# Binder notes: the N-terminal helices of a serine acetyltransferase

R37 is the residue to find first on this target. It carries a positive charge at the rim of an otherwise greasy surface, where two helices line up phenylalanines and leucines: F17, F20 and L23 on one, F30, I33 and F34 on the other. Beside R37 runs a loop, G66 to Y69, with exposed backbone. Lysines K10 and K13 and arginine R9 add more positive charge at the far end.

The target is a serine acetyltransferase from Bacteroidales, an enzyme of cysteine biosynthesis; the sequence may be one domain of it. The binder is an 86-residue helical minibinder. All structures and all changes in binding described here are computed, not measured.

Target sequence: MTKNHYKSRKSIKYNLFFTFVYLMLIFPEFRNIFYMRMGRFWRYLLFWFPPLSTLHIWTPSARIGGGLYIGHGWGTVINAYRIGRNCVIGQNCTIGSRNLKEPVLEDNVKVWAHAVVLGDIVVEENSNIGAGAVVVKNVPKSSVVVPAKSSIIRMNGEKVNILL

Starting binder, the first template: SELEEFVSILKANGVDPELVDATKAEAQAEGYSDRITRTIIFIKAMKAYYDEVAEDAEDEEDEEFLEDLADLIDDYEANLAYLKAQ

Backbone model:
């Protein structure tokens, strides 16, 4: 094979890759996940095409299983040790370390909006972390976690206890 | 329109025009929004790109790229499933 045929194939590969880069710049719905998965293969271009500043994924892509869905992503920080396949993470979530240890999310875990998952814990497969829940202990498989309900504890200067 | 711009960019840069046009027509016949339609087209174009890269894969770096690309395609499929469920 000639050197010209090899260059033609490499040119097509790069041309198509940069086409996807260009599309995700114009159509932001593709952007956050594209940066997460492909950033190491074009990171010298990141200076010119910065990721959206409102979503922070610190978990390396190699430790995130395929099929991740991030709903909107605004205000979400993802710093898990590992994320399994087919997980869902909403907006304004914090998945973070505690005492320098990061959580594990197993397969098919859903973390709904405004939820907080911290520390050296495992959220086992098929579990749902309900919106606004704060989780700092292991969650057994196939669980649904809900946040504590709000209470009125003072009304007109008097102590009350009214569950909302 | 934004959908026509999206389609035009893909065709101009070597994505099979018949693939793009057929996918658009099928998605529009199903009544899908432009965003869902763009997502379907993007996934199919990336799958075609995957096949081209895989045909020429020579070393471990190429295999790592293909693994990351496969994970990316899976992520967009999950996004598509979410969009369709709305």
């Amino acid at each position: 094979m000639t050197k010209n045929h090899y260059k033609s194939r490499k040119s097509i590969k790069y041309n198509l890759f940069f086409t996807f880069v260009y599309l995700m710049l114009i159509f932001p719905e593709f952007r956050n996940i594209f940066y997460m998965r492909m950033g190491r293969f074009w990171r010298y271009l990141l200076f010119w095409f910065p990721p959206l500043s409102t979503l922070h994924i610190w978990t390396p892509s190699a430790r995130i299983g395929g099929g991740l869905y991030i709903g909107h992503g605004w205000g979400t920080v993802i710093n898990a040790y590992r994320i399994g396949r087919n997980c869902v993470i909403g907006q304004n979530c914090t998945i973070g370390s505690r005492n320098l240890k990061e959580p594990v999310l197993e397969d098919n875990v859903k973390v709904w909006a405004h939820a907080v998952v911290l520390g050296d814990i495992v959220v086992e497969e098929n579990s749902n972390i309900g919106a606004g829940a704060v989780v700092v202990k292991n969650v057994p498989k196939s669980s649904v976690v809900v946040p504590a309900k709000s209470s009125i504890i003072r009304m007109n200067g008097e102590k009350v206890n009214i569950l909302l | 329109s934004e959908l026509e711009e999206f389609v035009s960019i893909l065709k101009a840069n070597g994505v099979d025009p018949e693939l793009v046009d057929a996918t658009k027509a099928e998605a529009q016949a199903e009544g899908y929004s432009d965003r869902i339609t763009r997502t379907i087209i993007f996934i199919k174009a990336m799958k075609a790109y995957y096949d081209e890269v895989a045909e020429d894969a020579e070393d471990e770096e190429d295999e790592e790229f293909l693994e990351d690309l496969a994970d990316l395609i899976d992520d967009y499929e999950a996004n598509l499933a979410y969009l369709k469920a709305q």

Binder helix 1 lies near the target's L23 and F27, helix 3 crosses F20, and helix 4 runs from F17 past R37 to Y69. Each step below modifies the template, and a step that outperforms it becomes the new template.

## The R37 rim and the F34 groove

Step 1 combines T39->F, D62->Q and D75->Q. It underperforms the template by a wide margin in silico, so the template stays. In the template, binder D75 on helix 4 pairs with the target's R37, hydrogen-bonds to the backbone of G67 and L68, and touches I33. T39 rests on F30, and D62 only grazes K13. The variant yields no reliable pose, so its new contacts cannot be read. Glutamine has no charge to offer R37, which may be part of the problem.

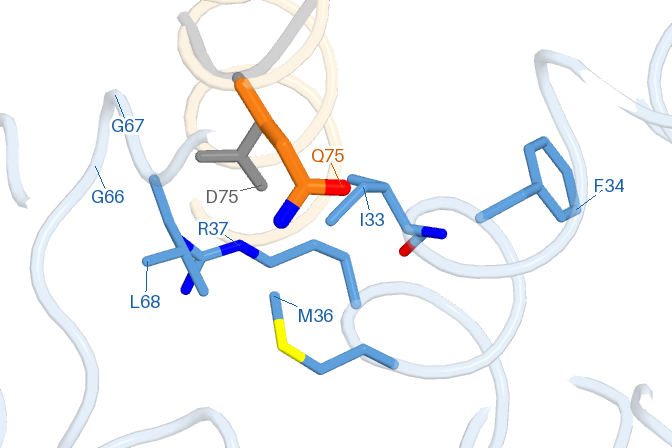
Close-up of D75->Q laid onto the earlier design's pose, near target R37, G67 and L68; old side chain gray, new one orange, target residues blue. These views use one predicted model apiece and draw its polar contacts as dashes; a bond that most other predictions lack is treated as absent in the text.

Step 2 tries F65->M with L72->V, both on helix 4. In silico it falls far short of the template, which is retained. Binder F65 covers the target's F17, M38 and F41, while L72 sits among I33, F34, R37 and M38. Again the prediction gives no trustworthy placement. Valine is smaller than leucine and probably fills that groove less well, but the pair is not separated.

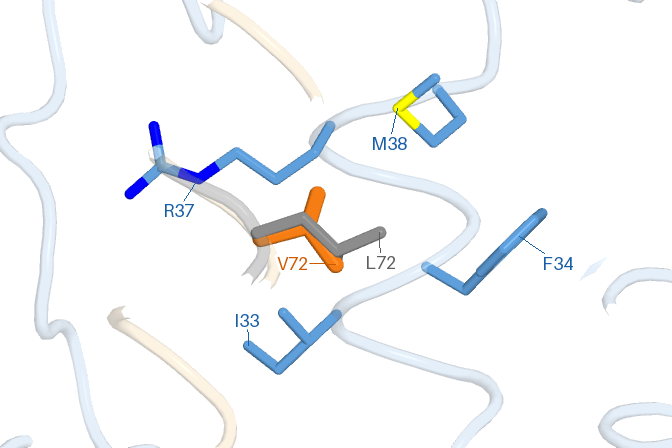
Close-up of L72->V laid onto the earlier design's pose, near target I33, F34, R37 and M38.

## The F20 patch and the G67 loop

Step 3 brings in F42->L on helix 3 and A78->M on helix 4. The pair outperforms the template in silico, and both substitutions are carried forward. L42 keeps the target's F20 and F30 but gives up L23. M78 still meets G67, as A78 did, and adds Y69 and N86. The longer methionine plausibly helps by covering more of the loop, though the gain belongs to the pair.

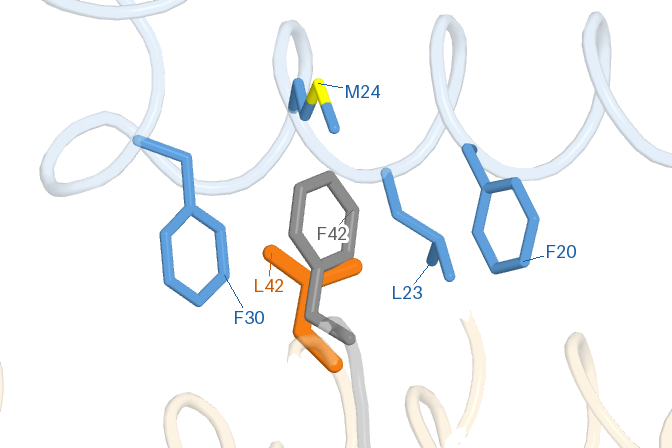
Close-up of F42->L, near target F20, L23, M24 and F30.

Step 4 groups L10->A, Y76->Q and M78->A. The trio underperforms badly in silico, and the template is unchanged. A10 loses F20 and most of its hold on L23. Q76 keeps F30 but drops M24, I33 and the hydrogen bond to F30's backbone. A78 is back to G67 alone. Three shorter or more polar side chains likely leave greasy surface uncovered; which one matters most is open.

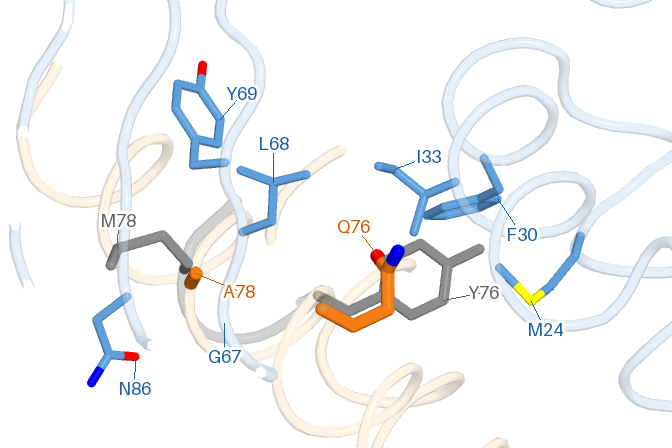
Close-up of Y76->Q and M78->A, near target M24, F30, I33, G67, Y69 and N86.

## Both ends of the long helices

Step 5 pairs R38->L on helix 3 with F65->I and Y82->L on helix 4. It is far behind the template in silico, so nothing is carried forward. In the template, R38 forms a salt bridge with the target's E29 and lies against F27, F65 meets F17, and Y82 covers Y69 and V88. No dependable pose emerges for the variant. Leucine cannot make the charge pair with E29, one possible contributor among three.

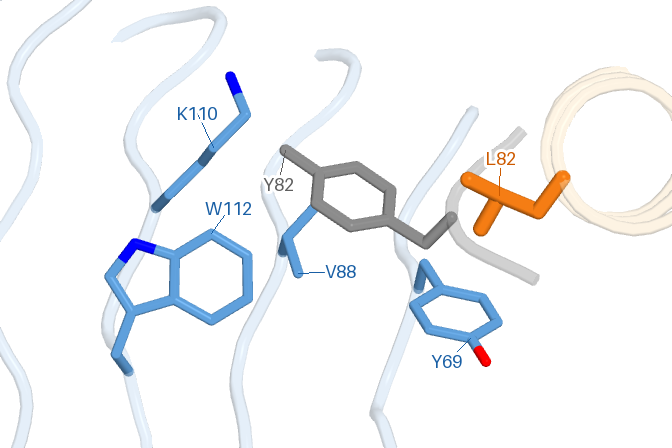
Close-up of Y82->L, near target Y69, V88, K110 and W112.

Step 6 introduces N13->F at the end of helix 1, plus E61->W and D62->N on helix 4. In silico it underperforms the template, which stays in place. F13 touches the target's T19 just as N13 does, and positions 61 and 62 have no steady contact before or after. Elsewhere, Y76 and N79 lose I33 while L72 gains F34 and M38. These contacts do not explain the result.

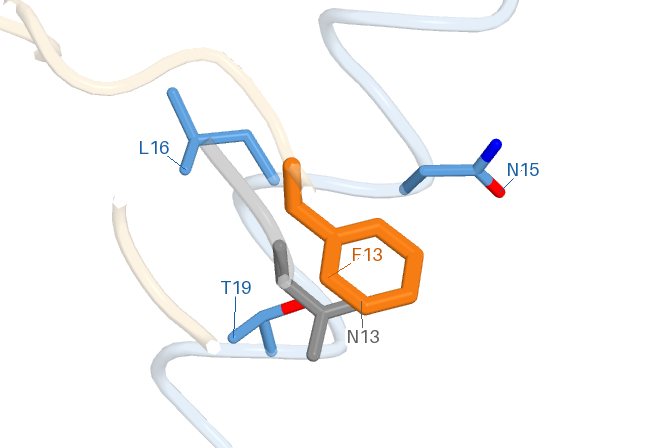
Close-up of N13->F, near target N15, L16 and T19.

Step 7 places V15->W in a loop and Y49->E on helix 3. It underperforms in silico, and the template holds. W15 gains firm contact with the target's L16. Y49, however, spans K13, L16, F17 and F20 and hydrogen-bonds to K13's backbone, whereas E49 retains only L16. A charged side chain is probably a poor match for those phenylalanines.

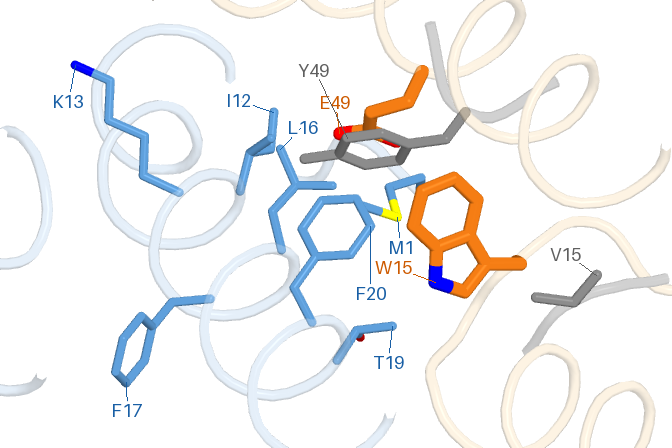
Close-up of Y49->E and V15->W, near target K13, L16, F17 and F20.

## The greasy core around F20 and L23

Step 8 applies L42->A, F65->P and L66->A. The result underperforms the template in silico, and none of the three is kept. A42 loses the target's F20 and F30, and P65 loses F17; position 66 faces no target residue in either design. Alanine is likely too small to fill the space at 42, while proline tends to disrupt helices, so the cause stays shared.

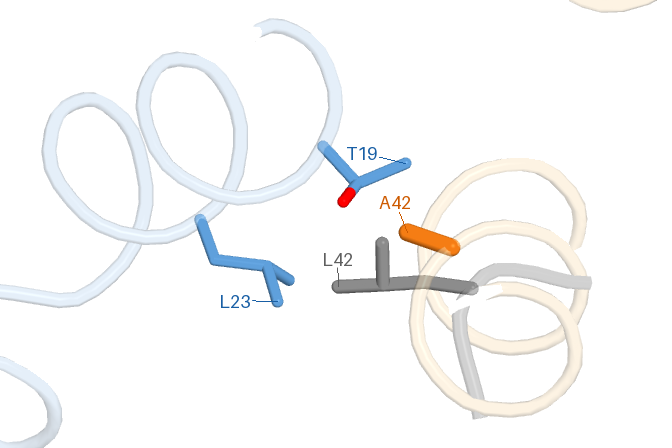
Close-up of L42->A, with the old binder laid onto the new pose, near target T19 and L23.

Step 9 tests L10->A alone. It performs on par with the template in silico, so L10 remains. The binder's L10 touches the target's F20 and L23; A10 only skims T19. Nearby, E5 gains F27, M46 gains F34, and N13's backbone hydrogen-bonds to T19, which may offset the loss. The large drop in step 4 therefore probably owes more to its other two substitutions than to L10->A.

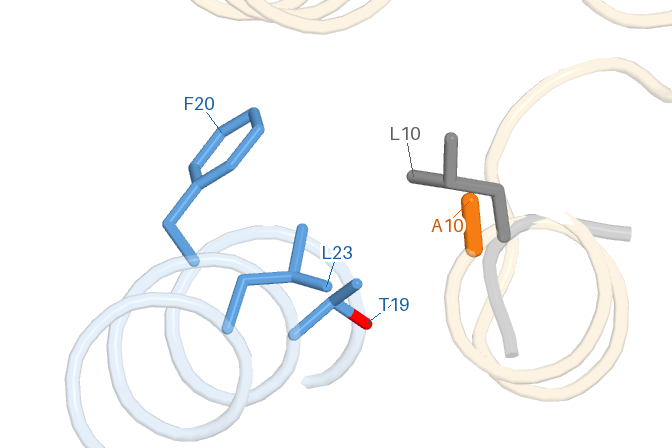
Close-up of L10->A, near target T19, F20 and L23.

Step 10 joins L42->I to D75->E. It trails the template by a large margin in silico, and the template carries on. L42 contacts the target's F20 and F30; D75 holds R37 and the backbone of G67 and L68. The variant has no pose worth reading. Glutamate keeps the charge but is longer than aspartate, which may not suit the tight loop; the isoleucine could equally be at fault.

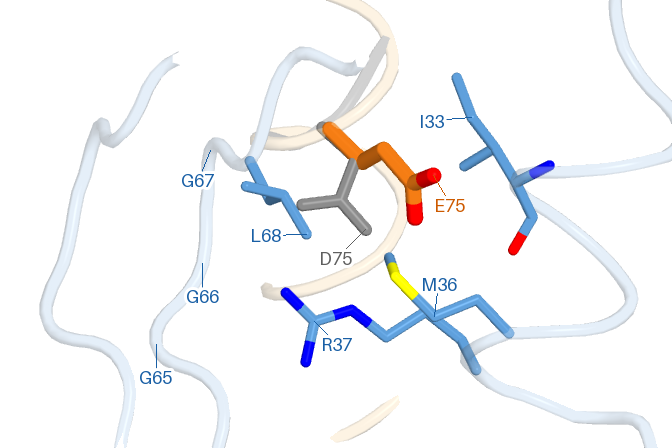
Close-up of D75->E laid onto the earlier design's pose, near target I33, R37, G67 and L68.

Step 11 sets L10->W beside Y49->L. In silico this pair underperforms heavily, leaving the template as it was. W10 keeps the target's L23 but not F20, despite its size. L49 keeps L16 and loses K13, F17, F20 and the hydrogen bond to K13's backbone. Leucine lacks the broad aromatic face of tyrosine, a likely part of the loss.

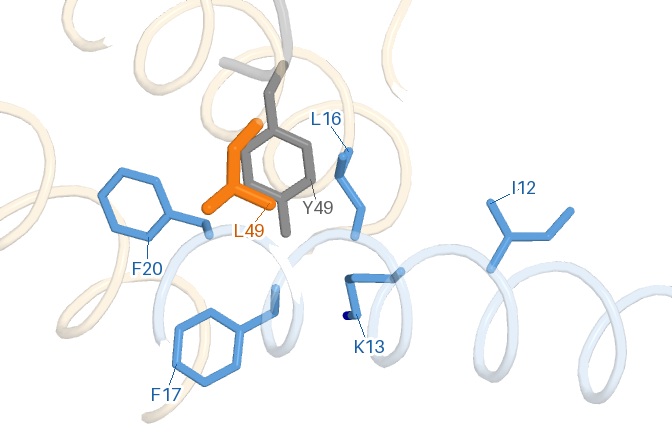
Close-up of Y49->L, near target K13, L16, F17 and F20.

## Helix 4 beside I33 and Y69, and the outer helix 1

Step 12 makes E67->L and N79->V, both on helix 4. It underperforms the template in silico, and neither is adopted. Position 67 has no steady target contact in either design. N79 reaches the target's I33 and Y69, while V79 merely grazes I33. The lost contact with Y69 fits the weaker prediction, although E67->L may also contribute.

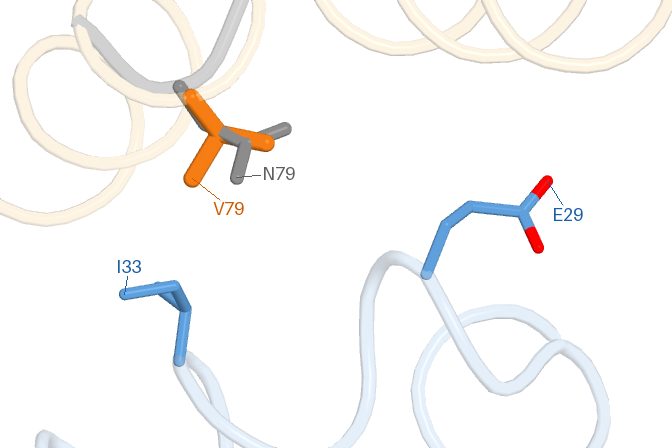
Close-up of N79->V, with the old binder laid onto the new pose, near target E29 and I33.

Step 13 puts together I9->Y, E64->D and Y82->F. The trio underperforms in silico, so the template persists. Y9 keeps the target's Y22 and L23 and adds T19. F82 holds Y69 and V88 exactly as Y82 does, and position 64 touches nothing steadily. The contacts give no reason for the decline.

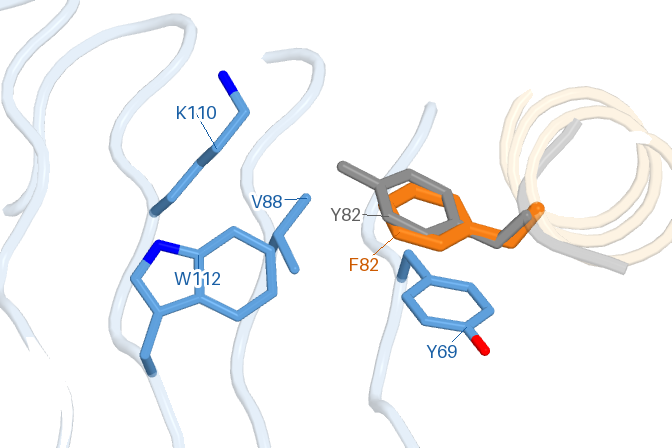
Close-up of Y82->F, near target Y69, V88, K110 and W112.

Step 14 combines E2->D, E67->D and L69->G. In silico it underperforms, and the template is kept. Residue 2 grazes the target's F27 in both designs, and 67 stays out of contact. G69 sits in helix 4 and barely meets F41, while L72 loses I33. Glycine makes helices more flexible, so L69->G is a reasonable suspect, not a proven one.

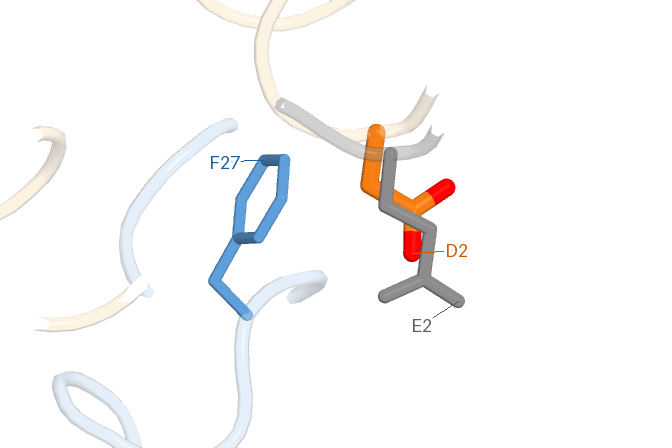
Close-up of E2->D, near target F27.

Step 15 matches L42->Y with D75->E. It falls well below the template in silico, and the template survives intact. The contacts at stake are those of step 10: F20 and F30 for L42, R37 and the G67–L68 backbone for D75. Once more no credible pose results. D75->E is common to both steps, which makes it suspect, but tyrosine's bulk at 42 is not ruled out.

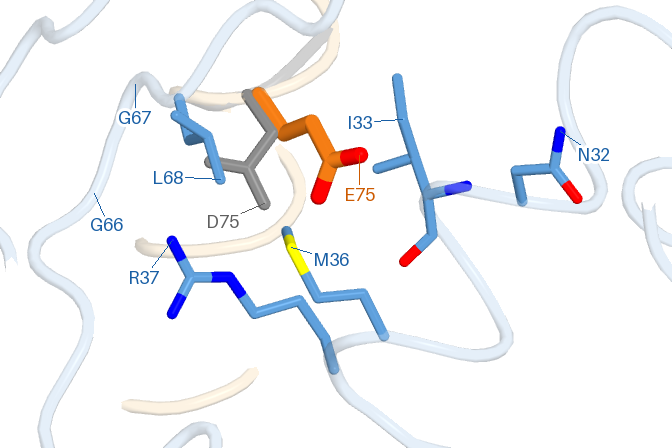
Close-up of D75->E laid onto the earlier design's pose, near target I33, R37, G67 and L68.

## From the F27 edge back to F20

Step 16 makes one substitution, E2->R, at the start of helix 1. It outperforms the template in silico, and R2 is carried forward. E2 only grazes the target's F27, whereas R2 lies firmly against it and hydrogen-bonds to the backbone of I26. The longer side chain probably helps by reaching both.

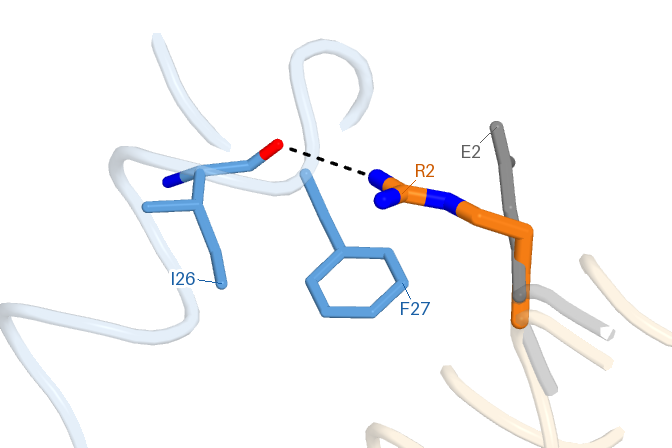
Close-up of E2->R, near target I26 and F27.

Step 17 unites R38->M, Y49->F and Y76->Q. The trio outperforms the template in silico, and all three substitutions are carried forward. M38 keeps the target's F27, while the binder's R35 takes over the salt bridge with E29. F49 retains K13, L16, F17 and F20 without the hydrogen bond, and Q76 keeps M24 and F30. R2 loses its contacts with I26 and F27. Phenylalanine plausibly suits the greasy patch at 49, but credit is shared.

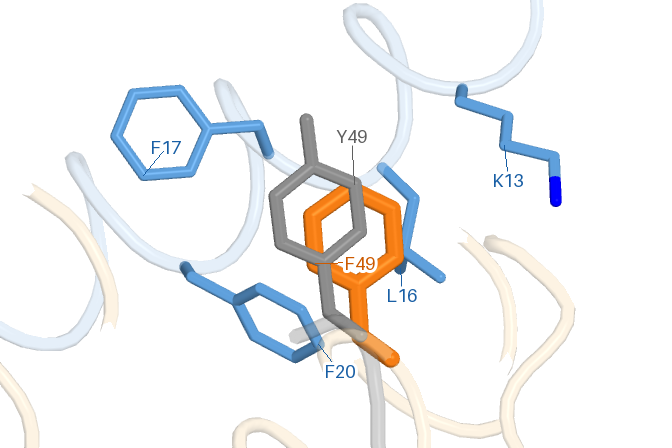
Close-up of Y49->F, near target K13, L16, F17 and F20.

Step 18 examines A45->G alone, in the middle of helix 3. It underperforms the template by a wide margin in silico, so A45 stays. A45 sits against the target's F20, and G45 hardly reaches it. So small a contact seems too little to account for so large a drop; glycine's loosening of the helix may add to it.

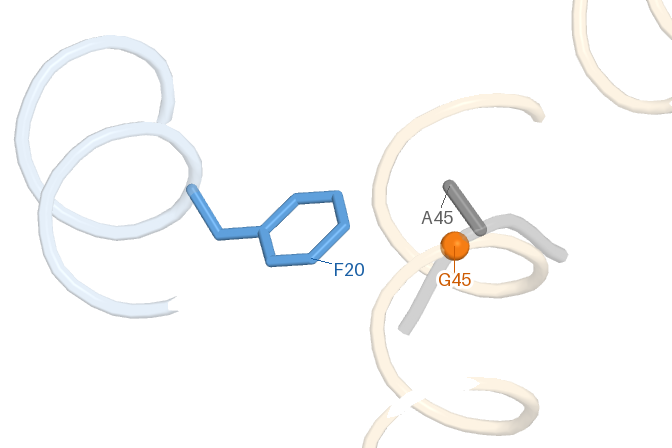
Close-up of A45->G, near target F20.

The best design overall is the template from step 17, predicted to be far better than the start, with a confident interface.

Final binder sequence: SRLEEFVSILKANGVDPELVDATKAEAQAEGYSDRITMTIILIKAMKAFYDEVAEDAEDEEDEEFLEDLADLIDDQEMNLAYLKAQ

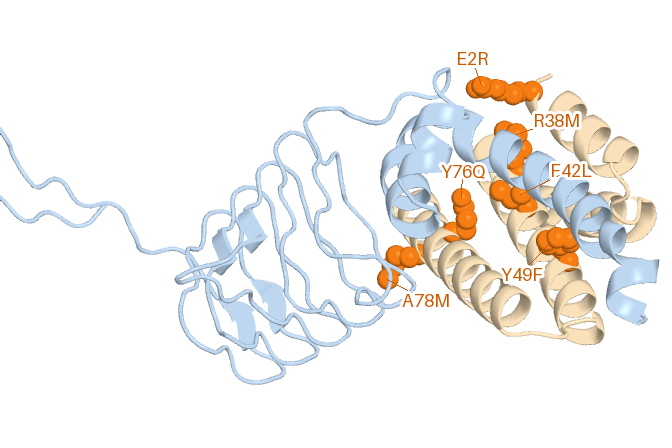
The whole final complex, target pale blue and binder pale orange, with the side chains that differ from the start as orange spheres.

## What this target wants from a binder

The predictions favor acids facing the target's positive charges. D71 and D75 pair with R37, and D75 also holds the G67–L68 backbone. Every set that changes D75, even to glutamate, fails badly, though never in isolation. Near the other end, D56, D59, E61 and D62 meet R9, K10 and K13 in the final model.

Between these charges, the surface calls for well-sized greasy side chains. Position 49 favors an aromatic ring over F17 and F20; leucine and glutamate appear only in losing sets. Leucine serves at 42, where alanine, isoleucine and tyrosine all sit in losing sets, and leucine at 72 fills the groove by F34. Methionine at 78 reaches Y69 and N86, while position 10 tolerates alanine.

Position 45 wants alanine rather than glycine, the clearest single-residue warning here. Arginine at 2 helps when introduced alone, though its contacts vanish in the final model. It is best to avoid helix-loosening residues, charge against the phenylalanines, and any casual change at D75. Whether the final design truly binds remains unknown.